# Mutating a minibinder against GCN5 N-acetyltransferase

The target is N-acetyltransferase GCN5 from Gammaproteobacteria, or possibly one domain of it.

Target sequence: MEIRVFRQEDFEEVITLWERCDLLRPWNDPEMDIERKMNHDVSLFLVAEVNGEVVGTVMGGYDGHRGSAYYLGVHPEFRGRGIANAVA

Starting binder: MELSPEELRRERIRYYAVQALLMAYLALKLGEDVEAGPYRFRVSRSGDTLTIDIRGEFPDDPELNFDFSMEVPVSVRDDPQAFVRAFLRQ

The two are predicted to dock like this:
């Protein structure tokens, strides 16, 4: 597992990840949020990567008195799944 | 059932560990305290050393709770893989 800064080529994969994590709300504009972050402080937009695949994100910020974290997501395939159904 | 309760807990630990890893590194890069959901991270600096207190509280499954500290060199801000290796040893 590696941590790195977001790159433009990650755009579609990250949007898909956020959709699967249910992080997108009607009042959010994720494309604008990414564009704004790329133009101001991309160093706080972090991705976790495994075998070339983005499996997690966090978008960080500082509002003048403490740090903040947005879009904290982990790919659903890294969640606790694989429960085989018992025969019912 | 094919997954035991222990196996399910291990999968949850992996999921939360990825979130905590990202949050911890974010906090180190900022040099500021960061809180989100169950995670509470505190950062302080003494010389060329950063100390991060890493805390997660999960009321629905307290066995997932964690509370530990790491000391890392300031240089990890430019070497995230060194931080990942140190974090995963916890």
């Amino acid at each position: 597992m590696e941590i790195r800064v977001f790159r433009q080529e990650d755009f579609e994969e990250v949007i898909t990840l956020w959709e699967r994590c249910d992080l997108l709300r009607p009042w959010n504009d994720p494309e604008m949020d990414i564009e704004r972050k790329m133009n101001h402080d991309v160093s706080l937009f972090l991705v976790a990567e495994v075998n070339g695949e983005v499996v997690g994100t966090v978008m960080g910020g500082y509002d003048g008195h403490r740090g903040s974290a947005y879009y904290l997501g982990v790919h659903p395939e890294f969640r606790g799944r694989g429960i085989a159904n018992a025969v019912a | 059932m094919e997954l035991s309760p222990e196996e399910l807990r291990r999968e949850r630990i992996r999921y939360y560990a990825v979130q905590a890893l990202l949050m911890a590194y974010l906090a180190l890069k900022l040099g500021e305290d960061v809180e989100a959901g169950p995670y509470r991270f505190r950062v302080s600096r003494s010389g060329d050393t950063l100390t991060i207190d890493i805390r997660g509280e999960f009321p629905d499954d307290p066995e997932l709770n964690f509370d530990f500290s790491m000391e890392v060199p300031v240089s990890v801000r430019d070497d995230p893989q060194a931080f990942v290796r140190a974090f995963l040893r916890q």

All structures and binding effects here are computed, not measured, and may be mistaken.

## The binder's first helix and the loop after it

What does Y15A/L26P do to the starting binder, our first baseline? Its Tyr15 rests on target Val74 and Arg79, and its Leu26 on target Leu44, Gly60 and Ala69.

Prediction: The pair is computed to be strongly unfavorable, and no reliable complex emerges. Proline probably disrupts the helix, while alanine gives up aromatic surface.

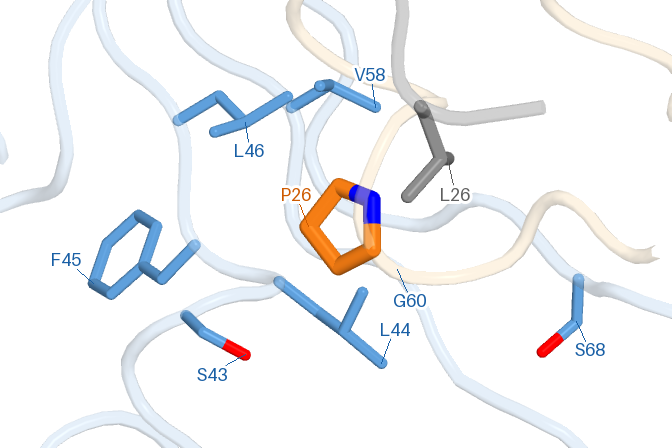
L26P overlaid on the baseline pose near target Leu44, Val58 and Gly60, with the old side chain gray, the new one orange and target residues blue. Only one of the repeated predictions is pictured each time, with dashes for its possible hydrogen bonds; the text counts only contacts that most of the models share.

How does L3Q/L8F/D33T fare? Binder Leu3 and Leu8 have no lasting target contacts, while Asp33 forms a backbone hydrogen bond with target Gly67.

Prediction: The computed effect is roughly neutral. Thr33 keeps that bond, which needs no particular side chain, though binder Lys29 loses its hydrogen bond to target Ser43.

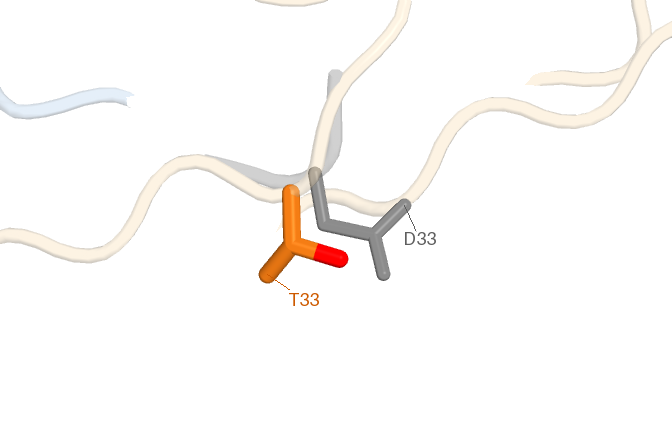
D33T, with no target residue near enough to draw.

What about L3I/M23F/Y25N/L26K? Besides Leu3 and Leu26, this replaces binder Met23, against target Ala69 and Leu72, and Tyr25, against target Ile3 and Leu46.

Prediction: This candidate is computed to be highly unfavorable, with no dependable placement. Putting polar asparagine and charged lysine on a hydrophobic face is a plausible cause.

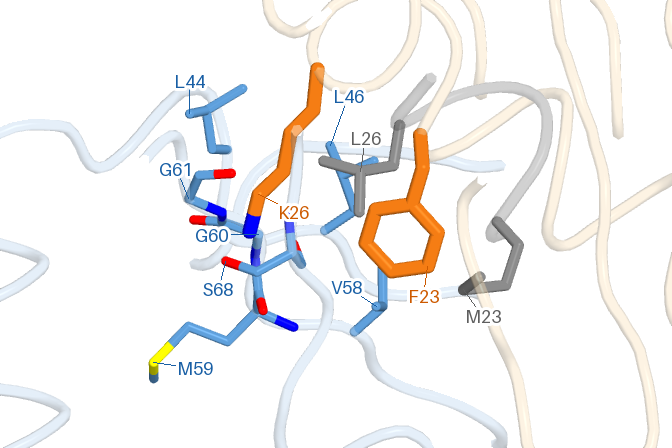
L26K/M23F overlaid on the baseline pose near target Leu44, Leu46 and Val58.

Does Y15I/D33R/Q81V change anything? Alongside binder Tyr15 and Asp33, it alters Gln81, which touches target Glu2 and hydrogen-bonds to the backbone of target Ile3.

Prediction: Overall it is computed to be about neutral. Ile15 retains target Val74, and Arg33 keeps the backbone bond despite approaching the like-charged target Arg66. Val81 disengages and binder Lys29 loses its bond, so gains and losses may cancel.

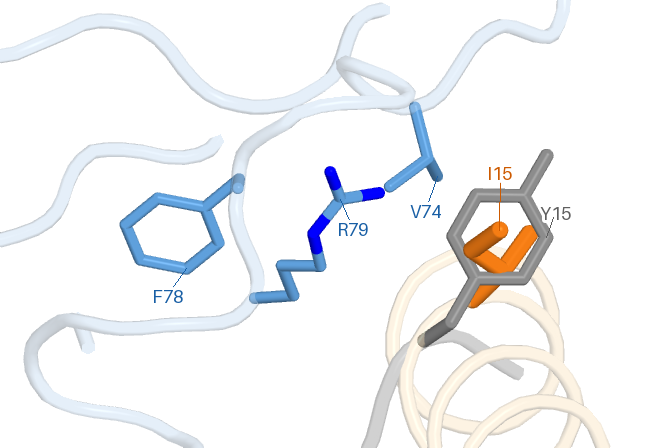
Y15I beside target Val74, Phe78 and Arg79.

## The binder's first strand and its surroundings

What follows from E11Q/V34I/A36H? Binder Glu11 lies against target Gly80, Val34 meets target Gly67, and Ala36 only grazes target Ala69.

Prediction: The combination is computed to be favorable and becomes the baseline. His36 sits against target Ala69 and hydrogen-bonds to its backbone, Ile34 keeps Gly67, and Gln11 brushes target Pro76 and Glu77. The new bond is an appealing explanation, though it is not tested alone.

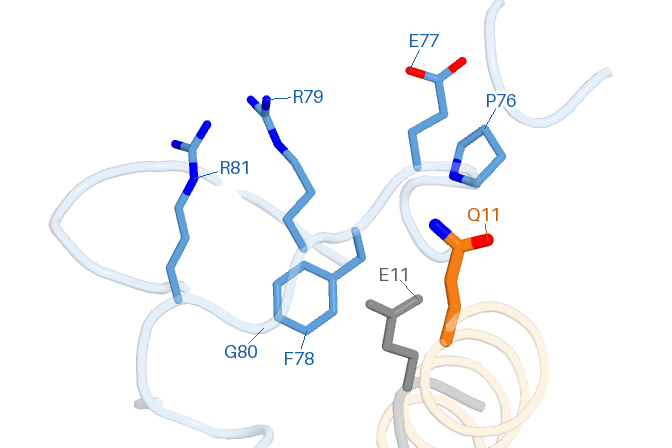
E11Q beside target Pro76, Glu77 and Gly80.

Where does Q11D/A17M/K29L/E32D lead? Binder Gln11 makes only light contact, Ala17 touches target Val87, Lys29 bonds to the backbone of target Ser43, and Glu32 lies on target Tyr62.

Prediction: The result is computed to be very unfavorable, despite new contacts from Asp11 to target Arg79 and Gly80, Leu29 to Leu44 and Leu46, and Asp32 to Arg66 and Gly67. Met17 disengages, and the backbone bonds from binder positions 29 and 33 disappear, which may outweigh those additions.

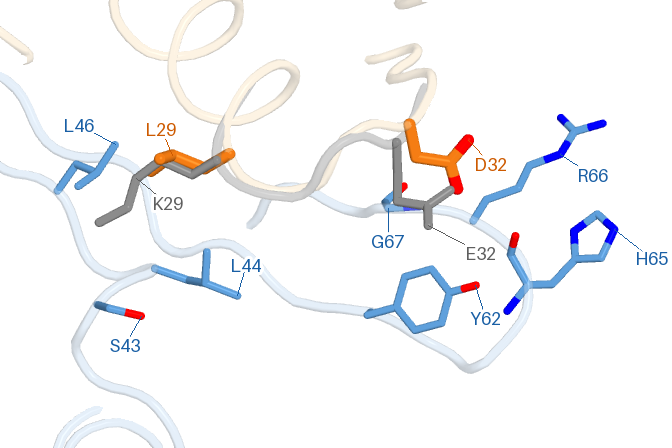
E32D/K29L near target Ser43, Leu44, Arg66 and Gly67.

How does I13Y/L30W/E32M/H36V compare? Binder Ile13 skims target Val87, Leu30 meets target Leu44 and Gly61, Glu32 touches target Tyr62, and His36 bonds to target Ala69.

Prediction: These mutations are computed to be strongly unfavorable. Trp30 spreads onto target Gly60 and Gly67, Met32 shifts to Gly67, and Tyr13 finds no partner. Val36 cannot make histidine's hydrogen bond, and tryptophan's bulk may displace its neighbors: binder Ile34 loses Gly67.

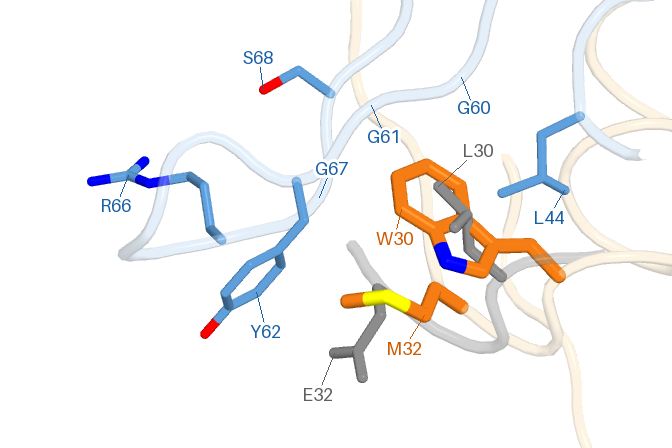
L30W/E32M among target Leu44, Gly60, Tyr62 and Gly67.

## Along the first helix

What happens with A17L/Q19G/Q81E? Binder Ala17 contacts target Val87, Gln19 leans on target Leu72, and Gln81 engages target Glu2 and Ile3.

Prediction: The change is computed to be unfavorable. Leu17 and Glu81 have no stable partners, and Gly19 scarcely reaches target Leu72 and Val74. Glycine may loosen the helix, and target Glu2 may repel the new glutamate.

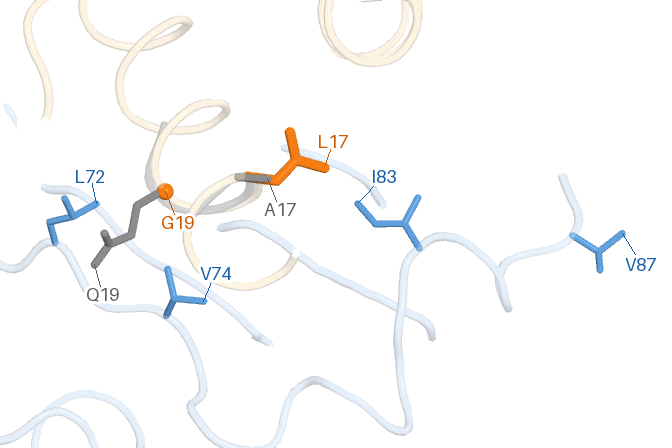
Q19G/A17L near target Leu72, Val74 and Val87.

What is the effect of I13Y/L21Y/L30F? Binder Ile13 is at the margin by target Val87, Leu21 touches target Met1 and Ile3, and Leu30 touches target Leu44 and Gly61.

Prediction: Computed to be severely unfavorable, this candidate has no trustworthy bound structure. The rings may crowd the interface, but there are no contacts to check that against.

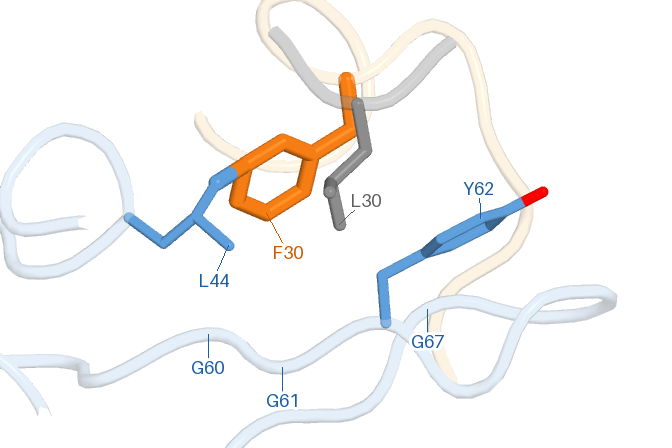
L30F near target Leu44, Gly61 and Tyr62.

And Q11E/H36A/V74A? Binder Gln11 brushes target Pro76 and Glu77, His36 bonds to target Ala69, and the binder's own Val74 has no regular target contact.

Prediction: The set is computed to be unfavorable. Glu11 reaches target Arg79 and Gly80, Ala74 stays uninvolved, and Ala36 loses hold of Ala69. Undoing part of the earlier gain fits a useful role for His36, without isolating it.

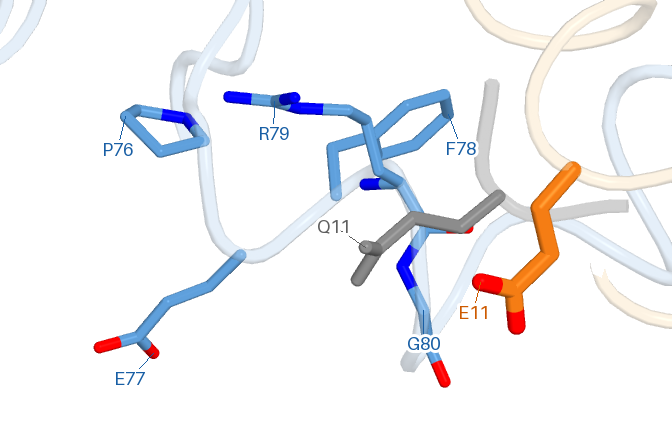
Q11E beside target Arg79 and Gly80.

How does the complex respond to Q11S/Y15F/L26H? Binder Gln11 is lightly engaged, Tyr15 touches target Val74, and Leu26 nestles among target Leu44, Val58, Gly60 and Ala69.

Prediction: This trio is computed to be highly unfavorable and yields no convincing binding mode. Like proline and lysine, histidine probably suits the nonpolar site at binder position 26 poorly, though each came with other mutations.

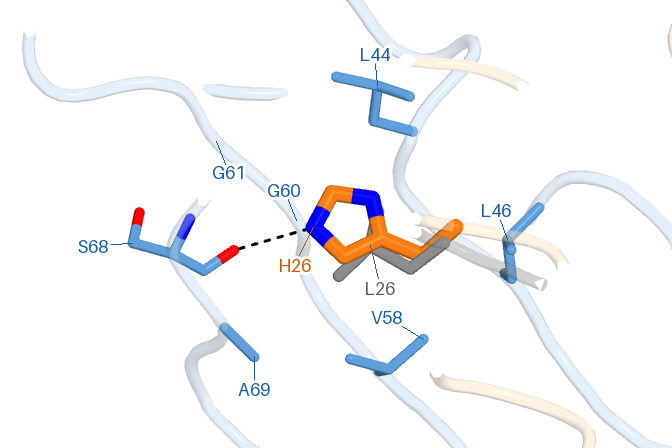
L26H amid target Leu44, Val58, Gly60 and Ala69.

What does Y15I/M23L bring? Binder Tyr15 contacts target Val74, while Met23 spans target Ala69 and Leu72.

Prediction: The pair is computed to be favorable and is carried forward. Ile15 touches target Val74 and Pro76, Leu23 keeps Leu72, and binder Leu22 now reaches Leu72 too. Compact branched side chains may fit this hydrophobic patch more snugly. Y15I appeared earlier in a neutral candidate, so its share is uncertain.

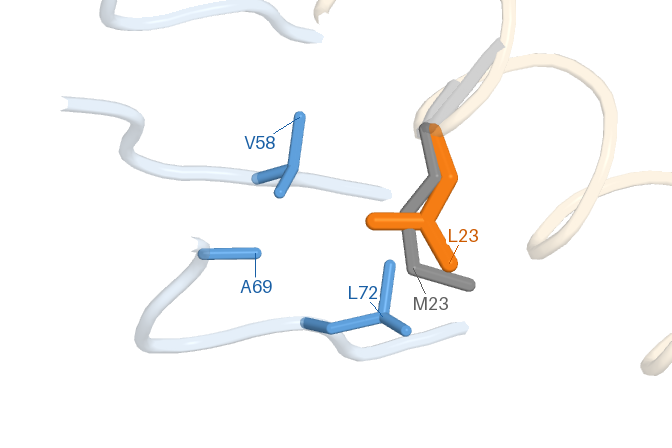
M23L beside target Val58, Ala69 and Leu72.

## The third helix and the rest of the binding face

How does L3I/I34M/L88V turn out? Binder Leu3 now grazes target Arg79, Ile34 sits on target Gly67, and Leu88 meets target Ile83 and Ala86.

Prediction: It is computed to be unfavorable. Met34 adds target Ser68, but Ile3 loses contact, Val88 only skims target Ala86 and Val87, and a salt bridge from binder Glu35 to target Arg66 breaks. Methionine's weaker preference for strands may contribute.

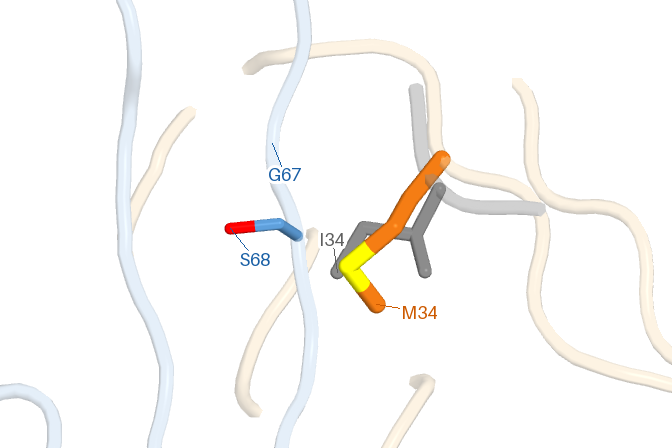
I34M next to target Gly67 and Ser68.

What comes of L30I/E32A/L88E? Binder Leu30 touches target Leu44 and Gly61, Glu32 touches target Tyr62, and Leu88 lies on target Ile83 and Ala86.

Prediction: Together they are computed to be favorable, giving a new baseline. Ile30 bridges target Leu44 and Tyr62, Ala32 meets Tyr62 and Arg66, and Glu88 retains Ile83. Modest nonpolar side chains may let this corner settle closer to the target.

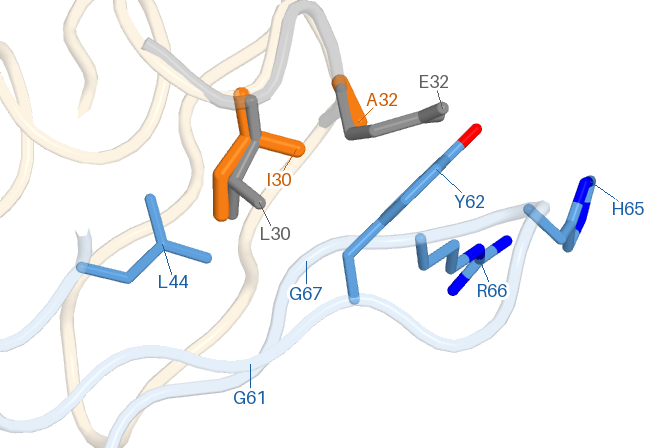
L30I/E32A near target Leu44, Tyr62 and Arg66.

What about L22Y/Q81T/E88M? Binder Leu22 sits among target Ile3, Ala48, Gly56, Thr57, Val58 and Leu72. Binder Gln81 bonds to the backbone of target Met1 and Ile3, and Glu88 touches target Ile83.

Prediction: The outcome is computed to be strongly unfavorable. Tyr22 keeps only target Ala48, Gly56 and Leu72, suggesting a poor fit for its ring. Thr81 loses glutamine's bonds, Met88 disengages, and binder Gln11 loses the backbone bonds it had by now formed with target Pro76 and Phe78.

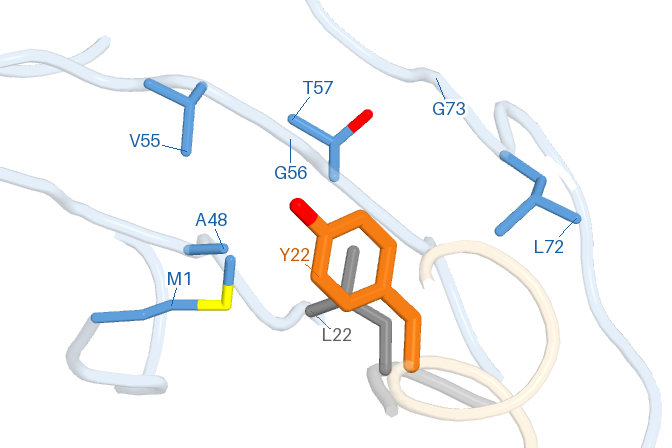
L22Y beside target Ala48, Gly56 and Leu72.

Does I15M/Q81N/Q90A matter? Binder Ile15 covers target Val74 and Pro76, Gln81 bonds to target Met1 and Ile3, and Gln90 brushes target Ala86.

Prediction: These conservative-looking mutations are computed to be very unfavorable. Met15 loses Pro76, the shorter Asn81 bonds to Ile3 but not Met1, and Ala90 makes no contact. Binder Gln11 also loses target Phe78. These modest losses do not fully explain so large a drop.

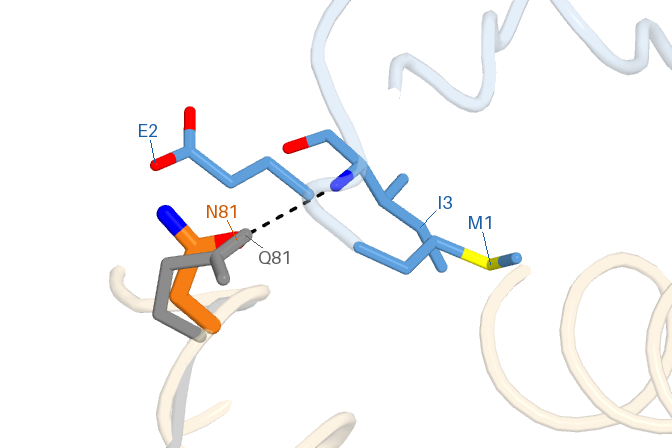
Q81N alongside target Met1, Glu2 and Ile3.

## Around target Ile3 and Leu72

What does I13R/Q19E/L21M/P80A do? Binder Ile13 now has no stable target contact, Gln19 touches target Leu72, and Leu21 and Pro80 both meet target Ile3.

Prediction: The group is computed to be favorable and becomes the baseline. Met21 reaches target Met1 as well as Ile3, Glu19 adds target Val74, Ala80 keeps Ile3, and Arg13 stays free. Binder Phe83 also joins in at Ile3, so fuller burial of that residue may help.

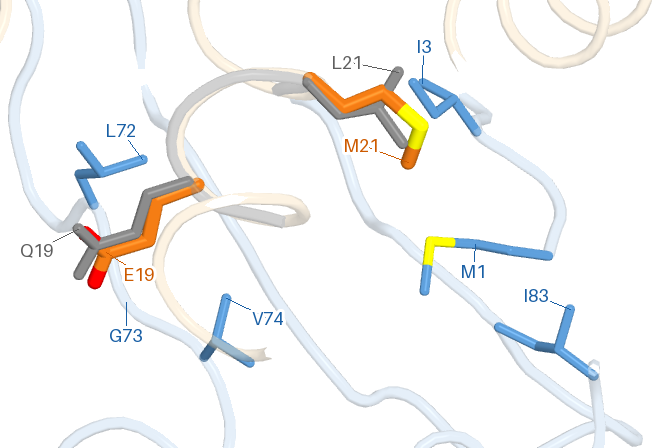
L21M/Q19E near target Met1, Ile3, Leu72 and Val74.

How does M21I/L22Q/E88S fare? Binder Met21 touches target Met1 and Ile3, Leu22 fills the pocket by target Ile3, Leu46 and Val58, and Glu88 grazes target Met1 and Ile83.

Prediction: This candidate is computed to be highly unfavorable. Ile21 keeps its partners and Ser88 has none. Gln22 bonds to the backbone of target Thr57 but loses Ile3 and Leu46, and that bond probably cannot repay burying a polar group.

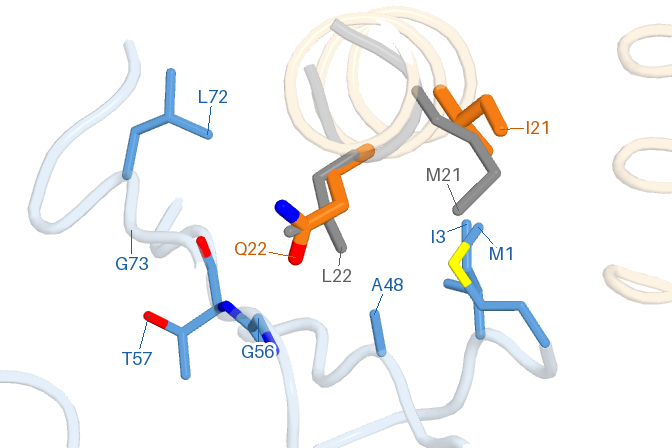
L22Q/M21I near target Ile3, Ala48 and Thr57.

What happens with Q11S/L23V? Binder Gln11 bonds to the backbone of target Pro76 and Phe78, while Leu23 now lightly touches target Val58, Ala69 and Leu72.

Prediction: The pair is computed to be essentially neutral, and the baseline stays. Ser11 gives up the bonds, Val23 rests on Leu72, and binder Leu26 and Ile34 pick up target Ala69 and Ser68, respectively. Either Gln11's bonds add little or the new contacts compensate.

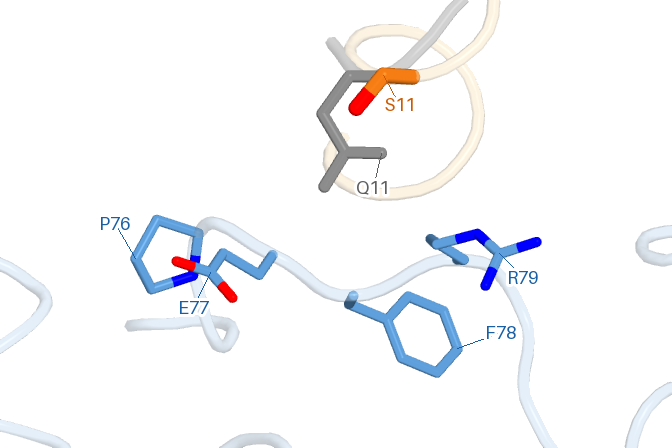
Q11S beside target Pro76 and Phe78.

## The whole interface

The best design accumulates E11Q/V34I/A36H, Y15I/M23L, L30I/E32A/L88E and I13R/Q19E/L21M/P80A. It is computed to be far more favorable than the start, with a confidently modelled interface.

Final sequence: MELSPEELRRQRRRIYAVEAMLLAYLALKIGADIEHGPYRFRVSRSGDTLTIDIRGEFPDDPELNFDFSMEVPVSVRDDAQAFVRAFERQ

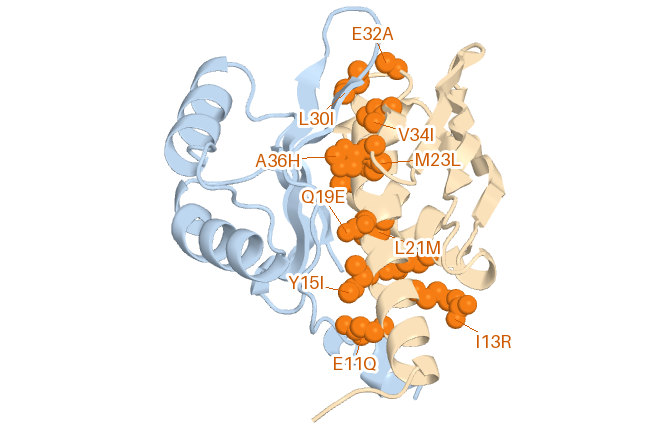
The final complex, with the target pale blue, the binder pale orange and side chains that differ from the start as orange spheres.

The predictions favor a hydrophobic face on the binder's first helix, centered on Leu22 and Leu26 over target Leu44, Leu46, Ala48 and Val58. Medium-sized nonpolar residues extend it: Ile15 at target Val74 and Pro76, Met21 at target Met1 and Ile3, and Ile30 with a small Ala32 at target Tyr62.

Around that core, they favor hydrogen bonds to the target's backbone, from binder His36 to Ala69, Gln81 to Met1 and Ile3, and Lys29 to Ser43, although the latter two residues lost their bonds in a neutral candidate. Binder position 33 bonds to target Gly67 through its main chain and accepts varied side chains, and position 11 also appears forgiving.

Because mutations came in groups, the cautions are inferences too. The predictions argue against proline or polar residues at binder position 26, glutamine or tyrosine at 22, aromatic bulk at 30, and giving up His36's hydrogen bond.